Editing a nanobody against an Asgard cyclophilin-like domain

The target was a cyclophilin TM1367-like domain-containing protein from the Asgard group: MCDTVSKLEVFPVSFTFEGFGEVEGEFYRIKAPHSTEKIWYALPIGGRCKTYENAEIFFLTDIQVKSEHPTFDVEPGDIAYWPMSKAICLFWEKIKPYSEVNIIGKITKNIELLPKVRNLARVVLSKRED

The starting binder was a nanobody (VHH): QVQLVESGGGLVQAGDSLRLSCAASGLTFSRYNMGWFRQAPGREREFVASIASDGFILYGTDSVKGRFAISRDNAKNTMYLQMNSLKPEDTAVYYCAAIRGFFSLDKDDYWGQGTQVTVSS

Modelled complex:
């Protein structure tokens, strides 16, 4: 008999780059329960991207979450929360960031658009309805 | 040719302050992200702080946050690191770097020769 309702474990999301395109992703509770939950319930979140020619994009948020399973090891397609700058980060190559991040999820569609995003492009992170 | 020259290191006591400078030449300074890294004997090089071409700042771990302040003066092609409330664990060679990215290192990044900071207890 199962009388316990499970919390949401996978949070489907979309990154919309205004006037350009849409990249899909998922957050995974098990990777970072506090980070994923806090971000999910604050969606939608908008900002302006910062990107430098090194396989990453980030945008600042008002979300405050402490380090959670912190790591320097980032894989292609990772989505991370960056506690020190309160940023959400997207990676499309294997890199080693200078500062530890909370890995929160993965990009699932249209990752090839990310290298084409311009610095200061507007982005909205939203819940995705499948 | 690109040169990055650190200065301002030295021997100090715990609780003291130091200000490091990194003078850059041979590059368009205002277009580069700049960073401070440090390496203590027998340890891997560690990120301290960085400041992007647009002024965005990132600090390393909690051990430096709130004690160190990075800045840059594009007119003087110089980056600074103000180090306050120094502790013996801050003892290291401090390197400045001119970096292409902001979040990660690249083989084409430029590095200074380093300046020694020694904090006695």
């Amino acid at each position: 008999m199962c009388d316990t309702v499970s919390k949401l474990e996978v949070f489907p999301v979309s990154f919309t780059f205004e006037g350009f395109g849409e990249v899909e992703g998922e957050f995974y509770r098990i990777k970072a329960p506090h980070s994923t939950e806090k971000i999910w319930y604050a969606l939608p979140i908008g900002g302006r991207c910062k990107t430098y020619e090194n396989a990453e994009i980030f945008f600042l948020t008002d979300i405050q979450v402490k380090s959670e399973h912190p790591t320097f090891d980032v894989e292609p397609g990772d989505i991370a929360y960056w506690p020190m700058s309160k940023a959400i980060c997207l990676f499309w190559e294997k890199i080693k960031p200078y500062s530890e991040v909370n890995i929160i999820g993965k990009i699932t569609k249209n990752i090839e658009l990310l290298p084409k995003v311009r610095n200061l492009a507007r982005v909205v992170l939203s819940k995705r309805e499948d | 040719q690109v040169q990055l020259v650190e200065s301002g290191g030295g021997l100090v006591q715990a609780g003291d302050s130091l200000r490091l400078s990194c003078a850059a030449s041979g590059l368009t300074f205002s277009r580069y992200n700049m960073g401070w890294f440090r390496q203590a004997p027998g340890r891997e090089r560690e990120f301290v702080a960085s400041i992007a071409s647009d002024g965005f700042i990132l600090y390393g771990t909690d051990s430096v946050k709130g004690r160190f302040a990075i800045s840059r003066d594009n007119a003087k092609n110089t980056m600074y690191l103000q180090m306050n409330s120094l502790k013996p664990e801050d003892t290291a060679v401090y390197y400045c770097a001119a970096i292409r990215g902001f979040f990660s290192l690249d083989k084409d990044d430029y590095w200074g020769q380093g300046t020694q900071v020694t904090v006695s207890s």

The site combined the target's strand residues Lys50, Glu56, Phe58, Leu60, Trp82, Cys89 and Phe91 with helical Met84 and Ser85 and the loops around Tyr52 and Tyr98. The binder approached it with CDR2, CDR3 and part of its framework. Residues are numbered sequentially along each chain, not by an antibody scheme. All structures and binding changes were computed, and none was confirmed by measurement. Each step was compared with the baseline, the best design up to that point.

In the first step, the binder bearing Asn33→Lys in CDR1 was predicted to underperform the baseline. Asn33 had only grazed the target's Tyr52, and the variant had no reliable pose. A long, charged side chain may have been hard to accommodate there.

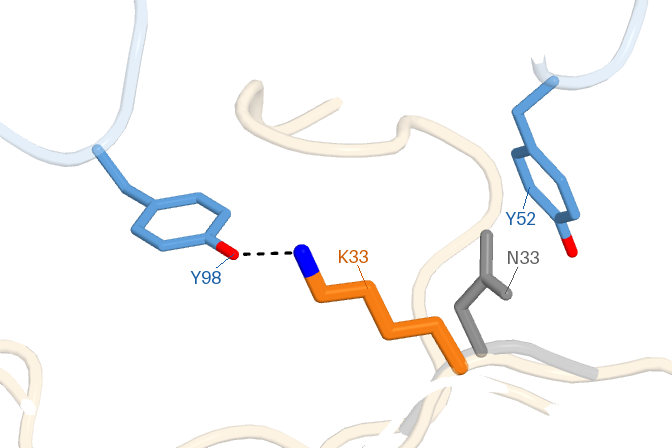
Asn33→Lys is shown near Tyr52 and Tyr98, with the old side chain gray, the new one orange and the target's residues blue. Here and below, any dashes link polar atoms that lie close in one sampled model; the text follows the consensus of the predictions, so the two can differ.

Next, Ser104→Lys in CDR3 did not appreciably alter predicted binding. Serine had hydrogen-bonded to the target's Asn54 and rested against Ile95, whereas lysine kept only the Ile95 contact. That hydrogen bond appeared dispensable, and the baseline stayed.

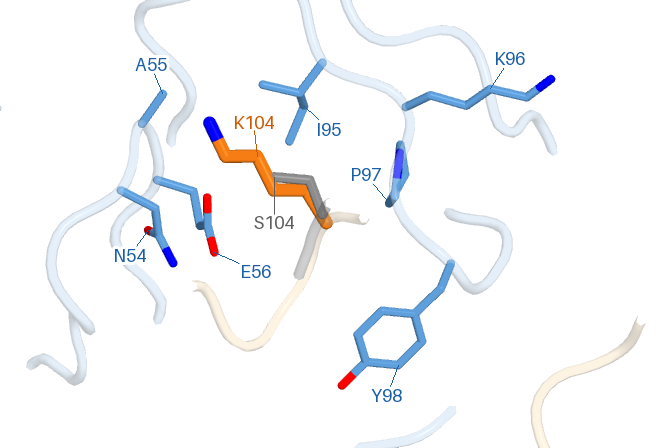
Ser104→Lys is shown with the target's Asn54, Glu56 and Ile95.

With Ile99→Trp in CDR3, the modelled hold on the target loosened sharply. Isoleucine had just brushed the target's Tyr98, and tryptophan left no dependable pose. Sparse contact evidently did not guarantee room for a large ring.

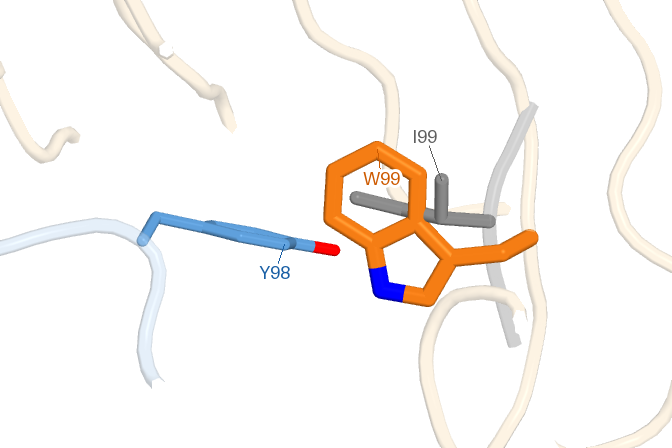
Ile99→Trp is overlaid on the earlier pose beside the target's Tyr98.

The variant combining Arg100→Asp and Phe103→Tyr in CDR3 lost heavily on predicted affinity. Arg100 had lain at the fringe of the target's Tyr52 and Glu53. Phe103 had packed against Glu56, Trp82, Cys89, Phe91 and Pro97, with backbone hydrogen bonds to Glu56 and Tyr98. The variant could not be placed with confidence. An acid near Glu53 or a hydroxyl among nonpolar residues could each have been costly, but this step could not separate them.

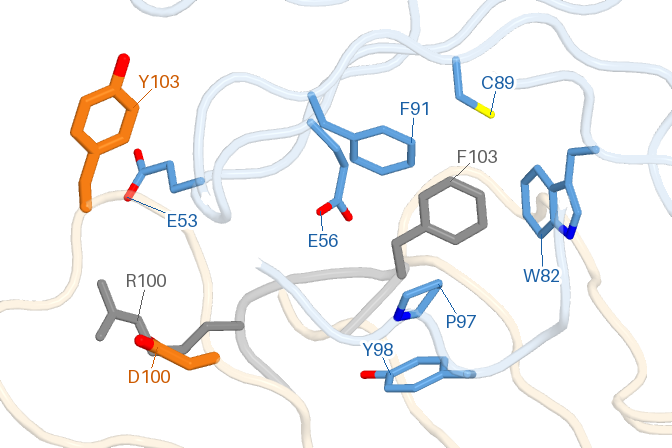
Arg100→Asp and Phe103→Tyr are overlaid on the earlier pose near the target's Glu53, Glu56, Trp82 and Phe91.

The binder bearing Leu105→Phe in CDR3 outperformed the baseline in the prediction. Leucine had packed against the target's Tyr98. Phenylalanine kept that contact, reached Pro97 and formed a backbone-to-backbone hydrogen bond with Lys96. Elsewhere, the binder's Asp54 and Ser104 gained hydrogen bonds to Asn119 and Glu56, respectively, and Phe103 reached Phe58, although Phe102 left Trp82. Aromatic rings pack well against proline and tyrosine, which may have seated CDR3 more firmly. This variant became the baseline.

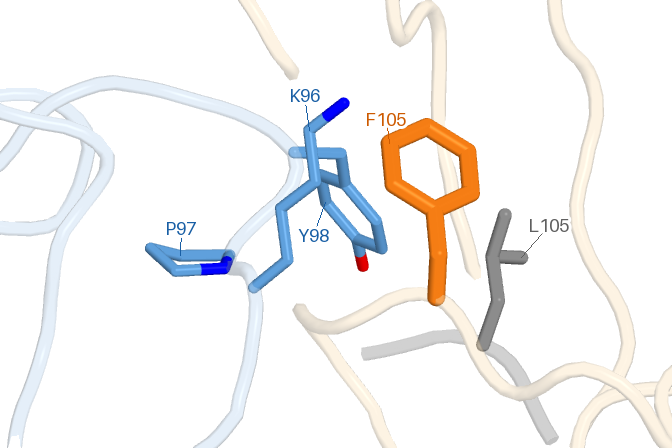
Leu105→Phe is shown with the target's Lys96, Pro97 and Tyr98.

Asp106→Ile, also in CDR3, left predicted binding about the same. Aspartate had made no lasting contact, while isoleucine touched the target's Ala55. The binder's Leu58 lost Ser85 and its Phe105 lost Pro97, perhaps offsetting the new packing. The edit was not kept.

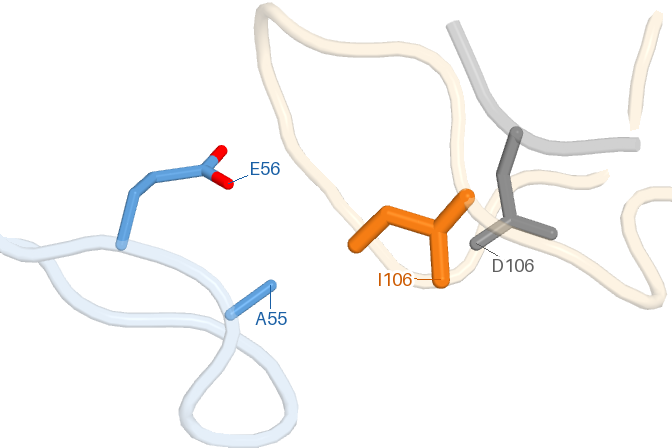
Asp106→Ile is shown with the target's Ala55 and Glu56.

With Asn33→Ile, the computed hold on the target loosened. Asn33 had packed against the target's Tyr52 in this baseline, but isoleucine lay against Met84 and Ser85 because the binder adopted a different pose. Since both a charged and a hydrophobic replacement had fared worse, the small, polar asparagine may have helped to maintain the original fit.

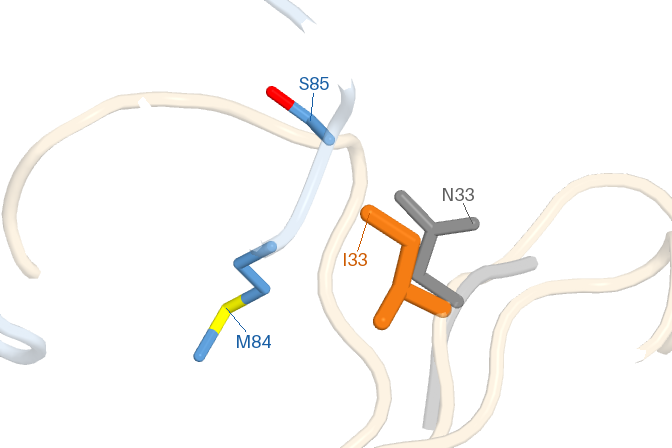
Asn33→Ile is shown near the target's Met84 and Ser85, with the old binder laid onto the new pose.

Against the baseline, Phe103→Tyr on its own lost by a wide margin on predicted affinity. Phenylalanine had sat among the target's Glu56, Phe58, Trp82, Cys89, Phe91 and Tyr98, and tyrosine yielded no credible pose. The only addition was a hydroxyl, suggesting that this largely nonpolar pocket lacked either room or a partner for it. This edit might have sufficed to explain the earlier paired loss, leaving the effect of Arg100→Asp unknown.

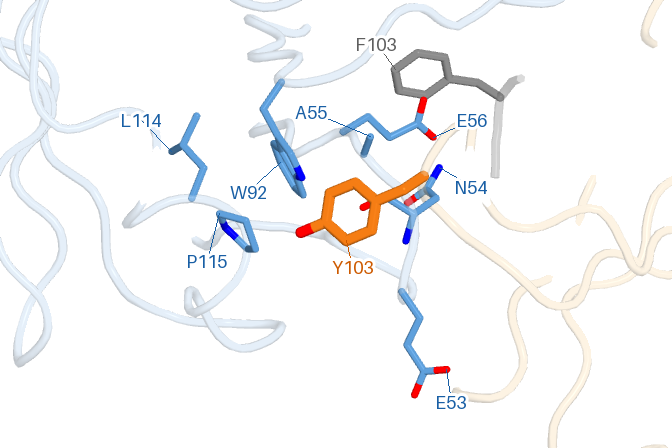
Phe103→Tyr is overlaid on the earlier pose, with target residues including Glu53, Asn54, Glu56 and Trp92.

The binder bearing Ser50→Glu and Phe56→Pro in CDR2 was predicted to fall far short of the baseline. Ser50 had made no persistent contact, whereas Phe56 had covered the target's Lys50, Phe58 and Leu60. No convincing pose remained. Glutamate may have buried a charge, or proline may have distorted the loop, but neither edit was tested alone.

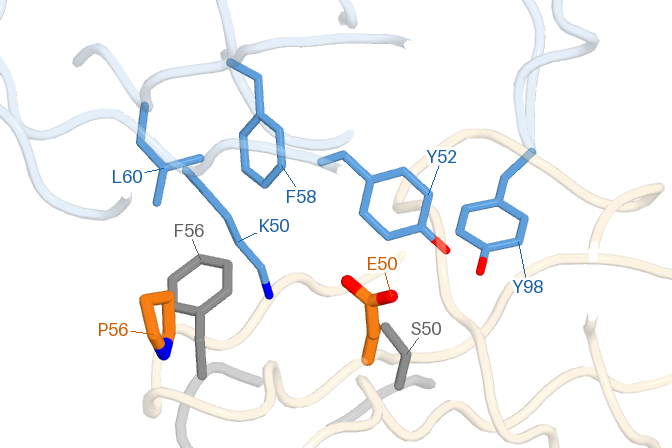
Ser50→Glu and Phe56→Pro are shown with the target's Lys50, Tyr52, Phe58, Leu60 and Tyr98.

In the next step, Gly101→Ser in CDR3 made little difference to modelled binding. Glycine had skimmed the target's Asn54 and Glu56. Serine hydrogen-bonded to Glu56 and, through its backbone, to Tyr98. However, the binder's Ser104 lost its own bond to Glu56, Phe103 lost Cys89 and Phe105 lost Pro97. The edit seemed merely to trade contacts and was set aside.

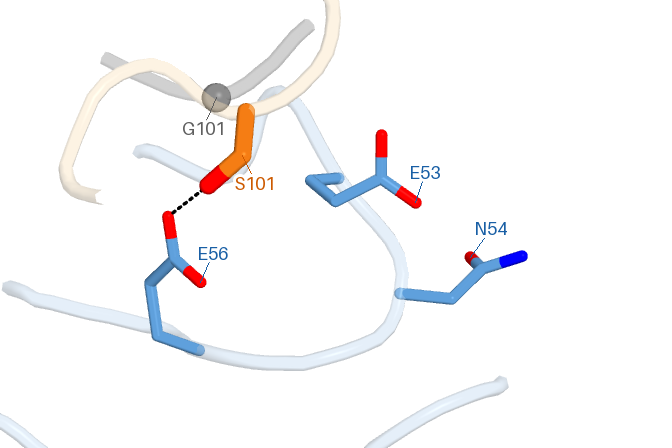
Gly101→Ser is shown with the target's Glu53, Asn54 and Glu56.

With Phe103→Ile, the predicted hold on the target tightened. Isoleucine retained packing against the target's Glu56, Phe58 and Trp82 and the backbone bond with Tyr98, but gave up packing against Cys89, Phe91 and Tyr98. It and the binder's Ser104 each gained a backbone hydrogen bond to Glu56, while the binder's Leu58 lost Ser85. A smaller nonpolar side chain may have let the loop settle closer, consistent with the poor result for the larger, more polar tyrosine. This variant became the baseline.

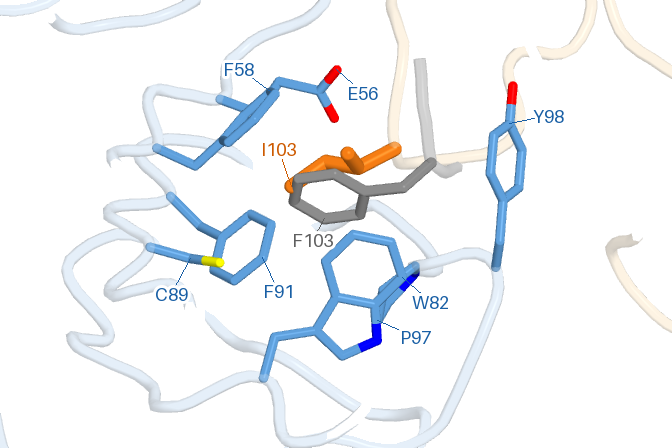
Phe103→Ile is shown with the target's Glu56, Phe58, Trp82, Cys89, Phe91 and Tyr98.

The Phe56→Leu variant lost to that baseline on computed affinity. Leucine still met the target's Lys50 and Phe58 but no longer reached Leu60. Gains elsewhere, including a salt bridge from the binder's Arg100 to Glu53 and packing of Ile103 against Cys89, did not compensate. The contacts alone did not establish the cause of the decline.

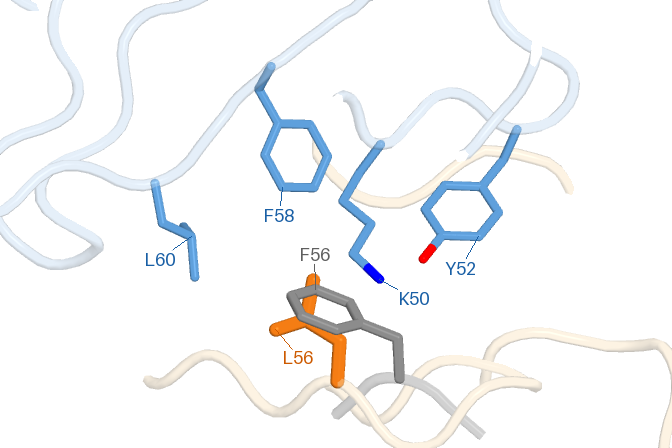
Phe56→Leu is shown with the target's Lys50, Tyr52, Phe58 and Leu60.

The binder bearing Ile99→Leu and Phe102→Leu in CDR3 was predicted to outperform the baseline. Both positions kept their partners: residue 99 packed against the target's Tyr98, and residue 102 against Tyr52 and Phe58, with a backbone hydrogen bond to Glu56. In the binder's framework, Phe47 shifted from Met84 to Trp82, while Asp62 and Lys65 came against Met84. A subtle reseating may have helped, though neither edit could be credited alone. Both were carried forward.

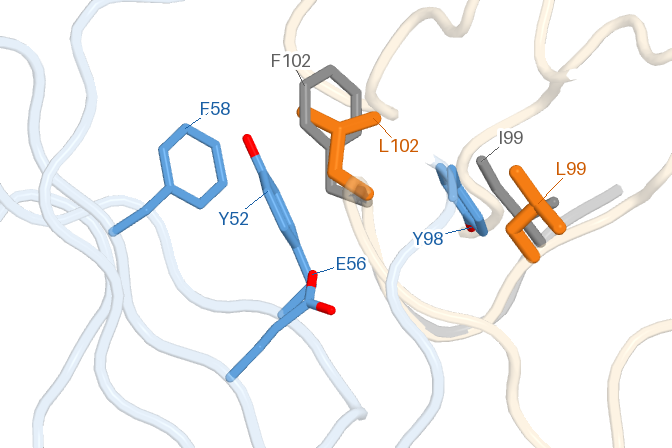
Ile99→Leu and Phe102→Leu are shown with the target's Tyr52, Glu56, Phe58 and Tyr98.

Together, Asn33→Ile and Ser104→Asp greatly reduced predicted binding. Asn33 had rested against the target's Tyr52. Ser104 had touched Ile95, made backbone hydrogen bonds to Asn54, Glu56 and Tyr98, and bonded to Glu56 through its side chain. The variant had no trustworthy pose. Aspartate might have repelled Glu56, a problem the tolerated lysine would not have faced, but Asn33→Ile had already been unfavorable alone.

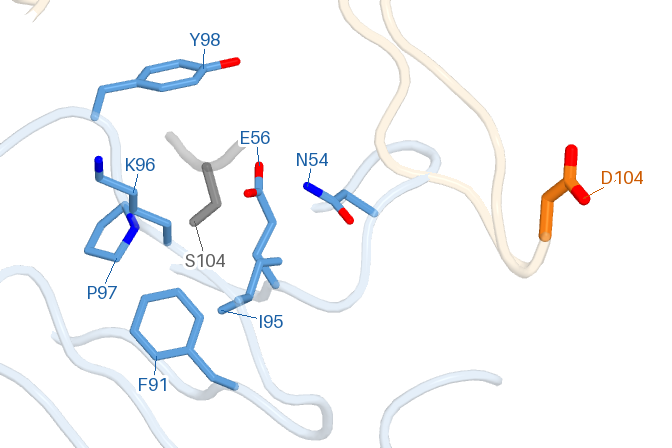
Ser104→Asp is overlaid on the earlier pose near the target's Asn54, Glu56, Ile95 and Tyr98.

With Leu99→Tyr, the modelled hold loosened greatly. Leucine had packed against the target's Tyr98, while the variant could not be reliably positioned. Together with the tryptophan result, this suggested a space suited to an aliphatic side chain and too confined for a bulky ring.

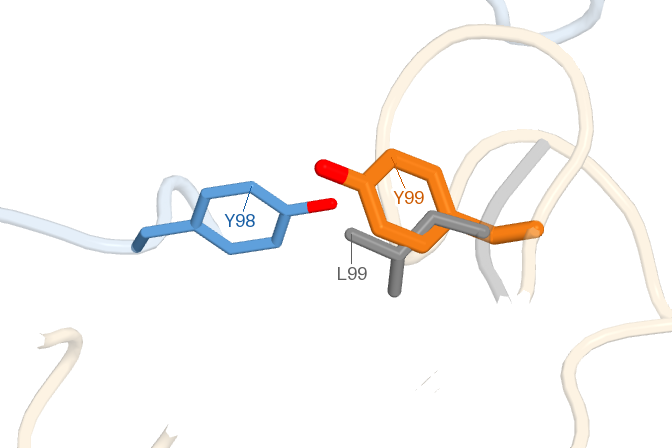
Leu99→Tyr is overlaid on the earlier pose beside the target's Tyr98.

Against the baseline, the Phe56→Thr variant roughly tied on predicted affinity. Threonine gave up the target's Phe58 and Leu60 but kept packing against Lys50 and added a hydrogen bond to it; the binder's Lys65 lost Met84. The polar bond may have compensated for lost packing in a way leucine could not. The baseline was retained.

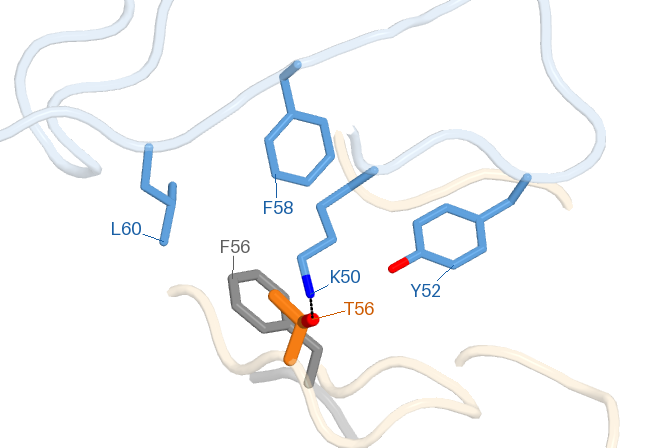
Phe56→Thr is shown with the target's Lys50, Tyr52, Phe58 and Leu60.

The best design overall carried Ile99→Leu, Phe102→Leu, Phe103→Ile and Leu105→Phe. It was predicted to bind far better than the starting nanobody, with a confidently modelled interface.

Its sequence was: QVQLVESGGGLVQAGDSLRLSCAASGLTFSRYNMGWFRQAPGREREFVASIASDGFILYGTDSVKGRFAISRDNAKNTMYLQMNSLKPEDTAVYYCAALRGLISFDKDDYWGQGTQVTVSS

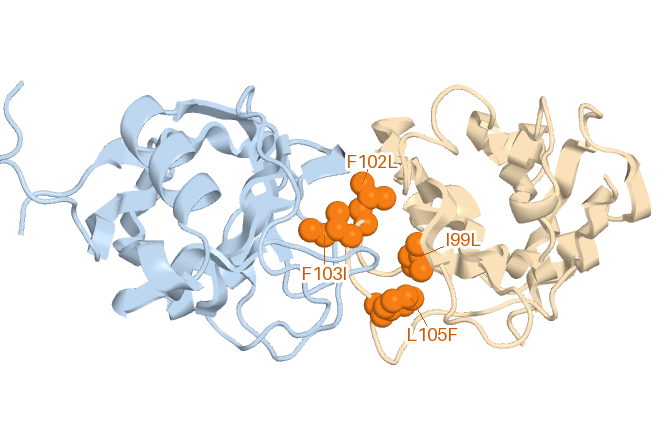
The final complex is shown with the target pale blue, the binder pale orange and the side chains that differ from the start as orange spheres.

For this target, the predictions favored a closely fitted, largely nonpolar CDR3 with backbone hydrogen bonds to the target's Glu53, Asn54, Glu56, Lys96 and Tyr98. Binder position 103 did best with a compact hydrophobic side chain, isoleucine, which in the final model met Phe58, Trp82, Cys89 and Phe91. Position 105 favored an aromatic ring against Pro97 and Tyr98. Leucines at 99 and 102, facing Tyr98 and the Tyr52–Phe58 patch, were favored as a pair.

Around this core, the models retained the binder's Asn33 against Tyr52, salt bridges from its Asp54 to Lys50 and its Arg100 to Glu53, and framework packing against Trp82, Met84 and Tyr98. Position 56 accepted either a broad ring or a threonine bonded to Lys50. The predictions disfavored bulky aromatics at 99, tyrosine at 103, lysine or isoleucine at 33, and leucine at 56. Acids at 50, 100 and 104 and proline at 56 remained suspect, having appeared only in unfavorable pairs.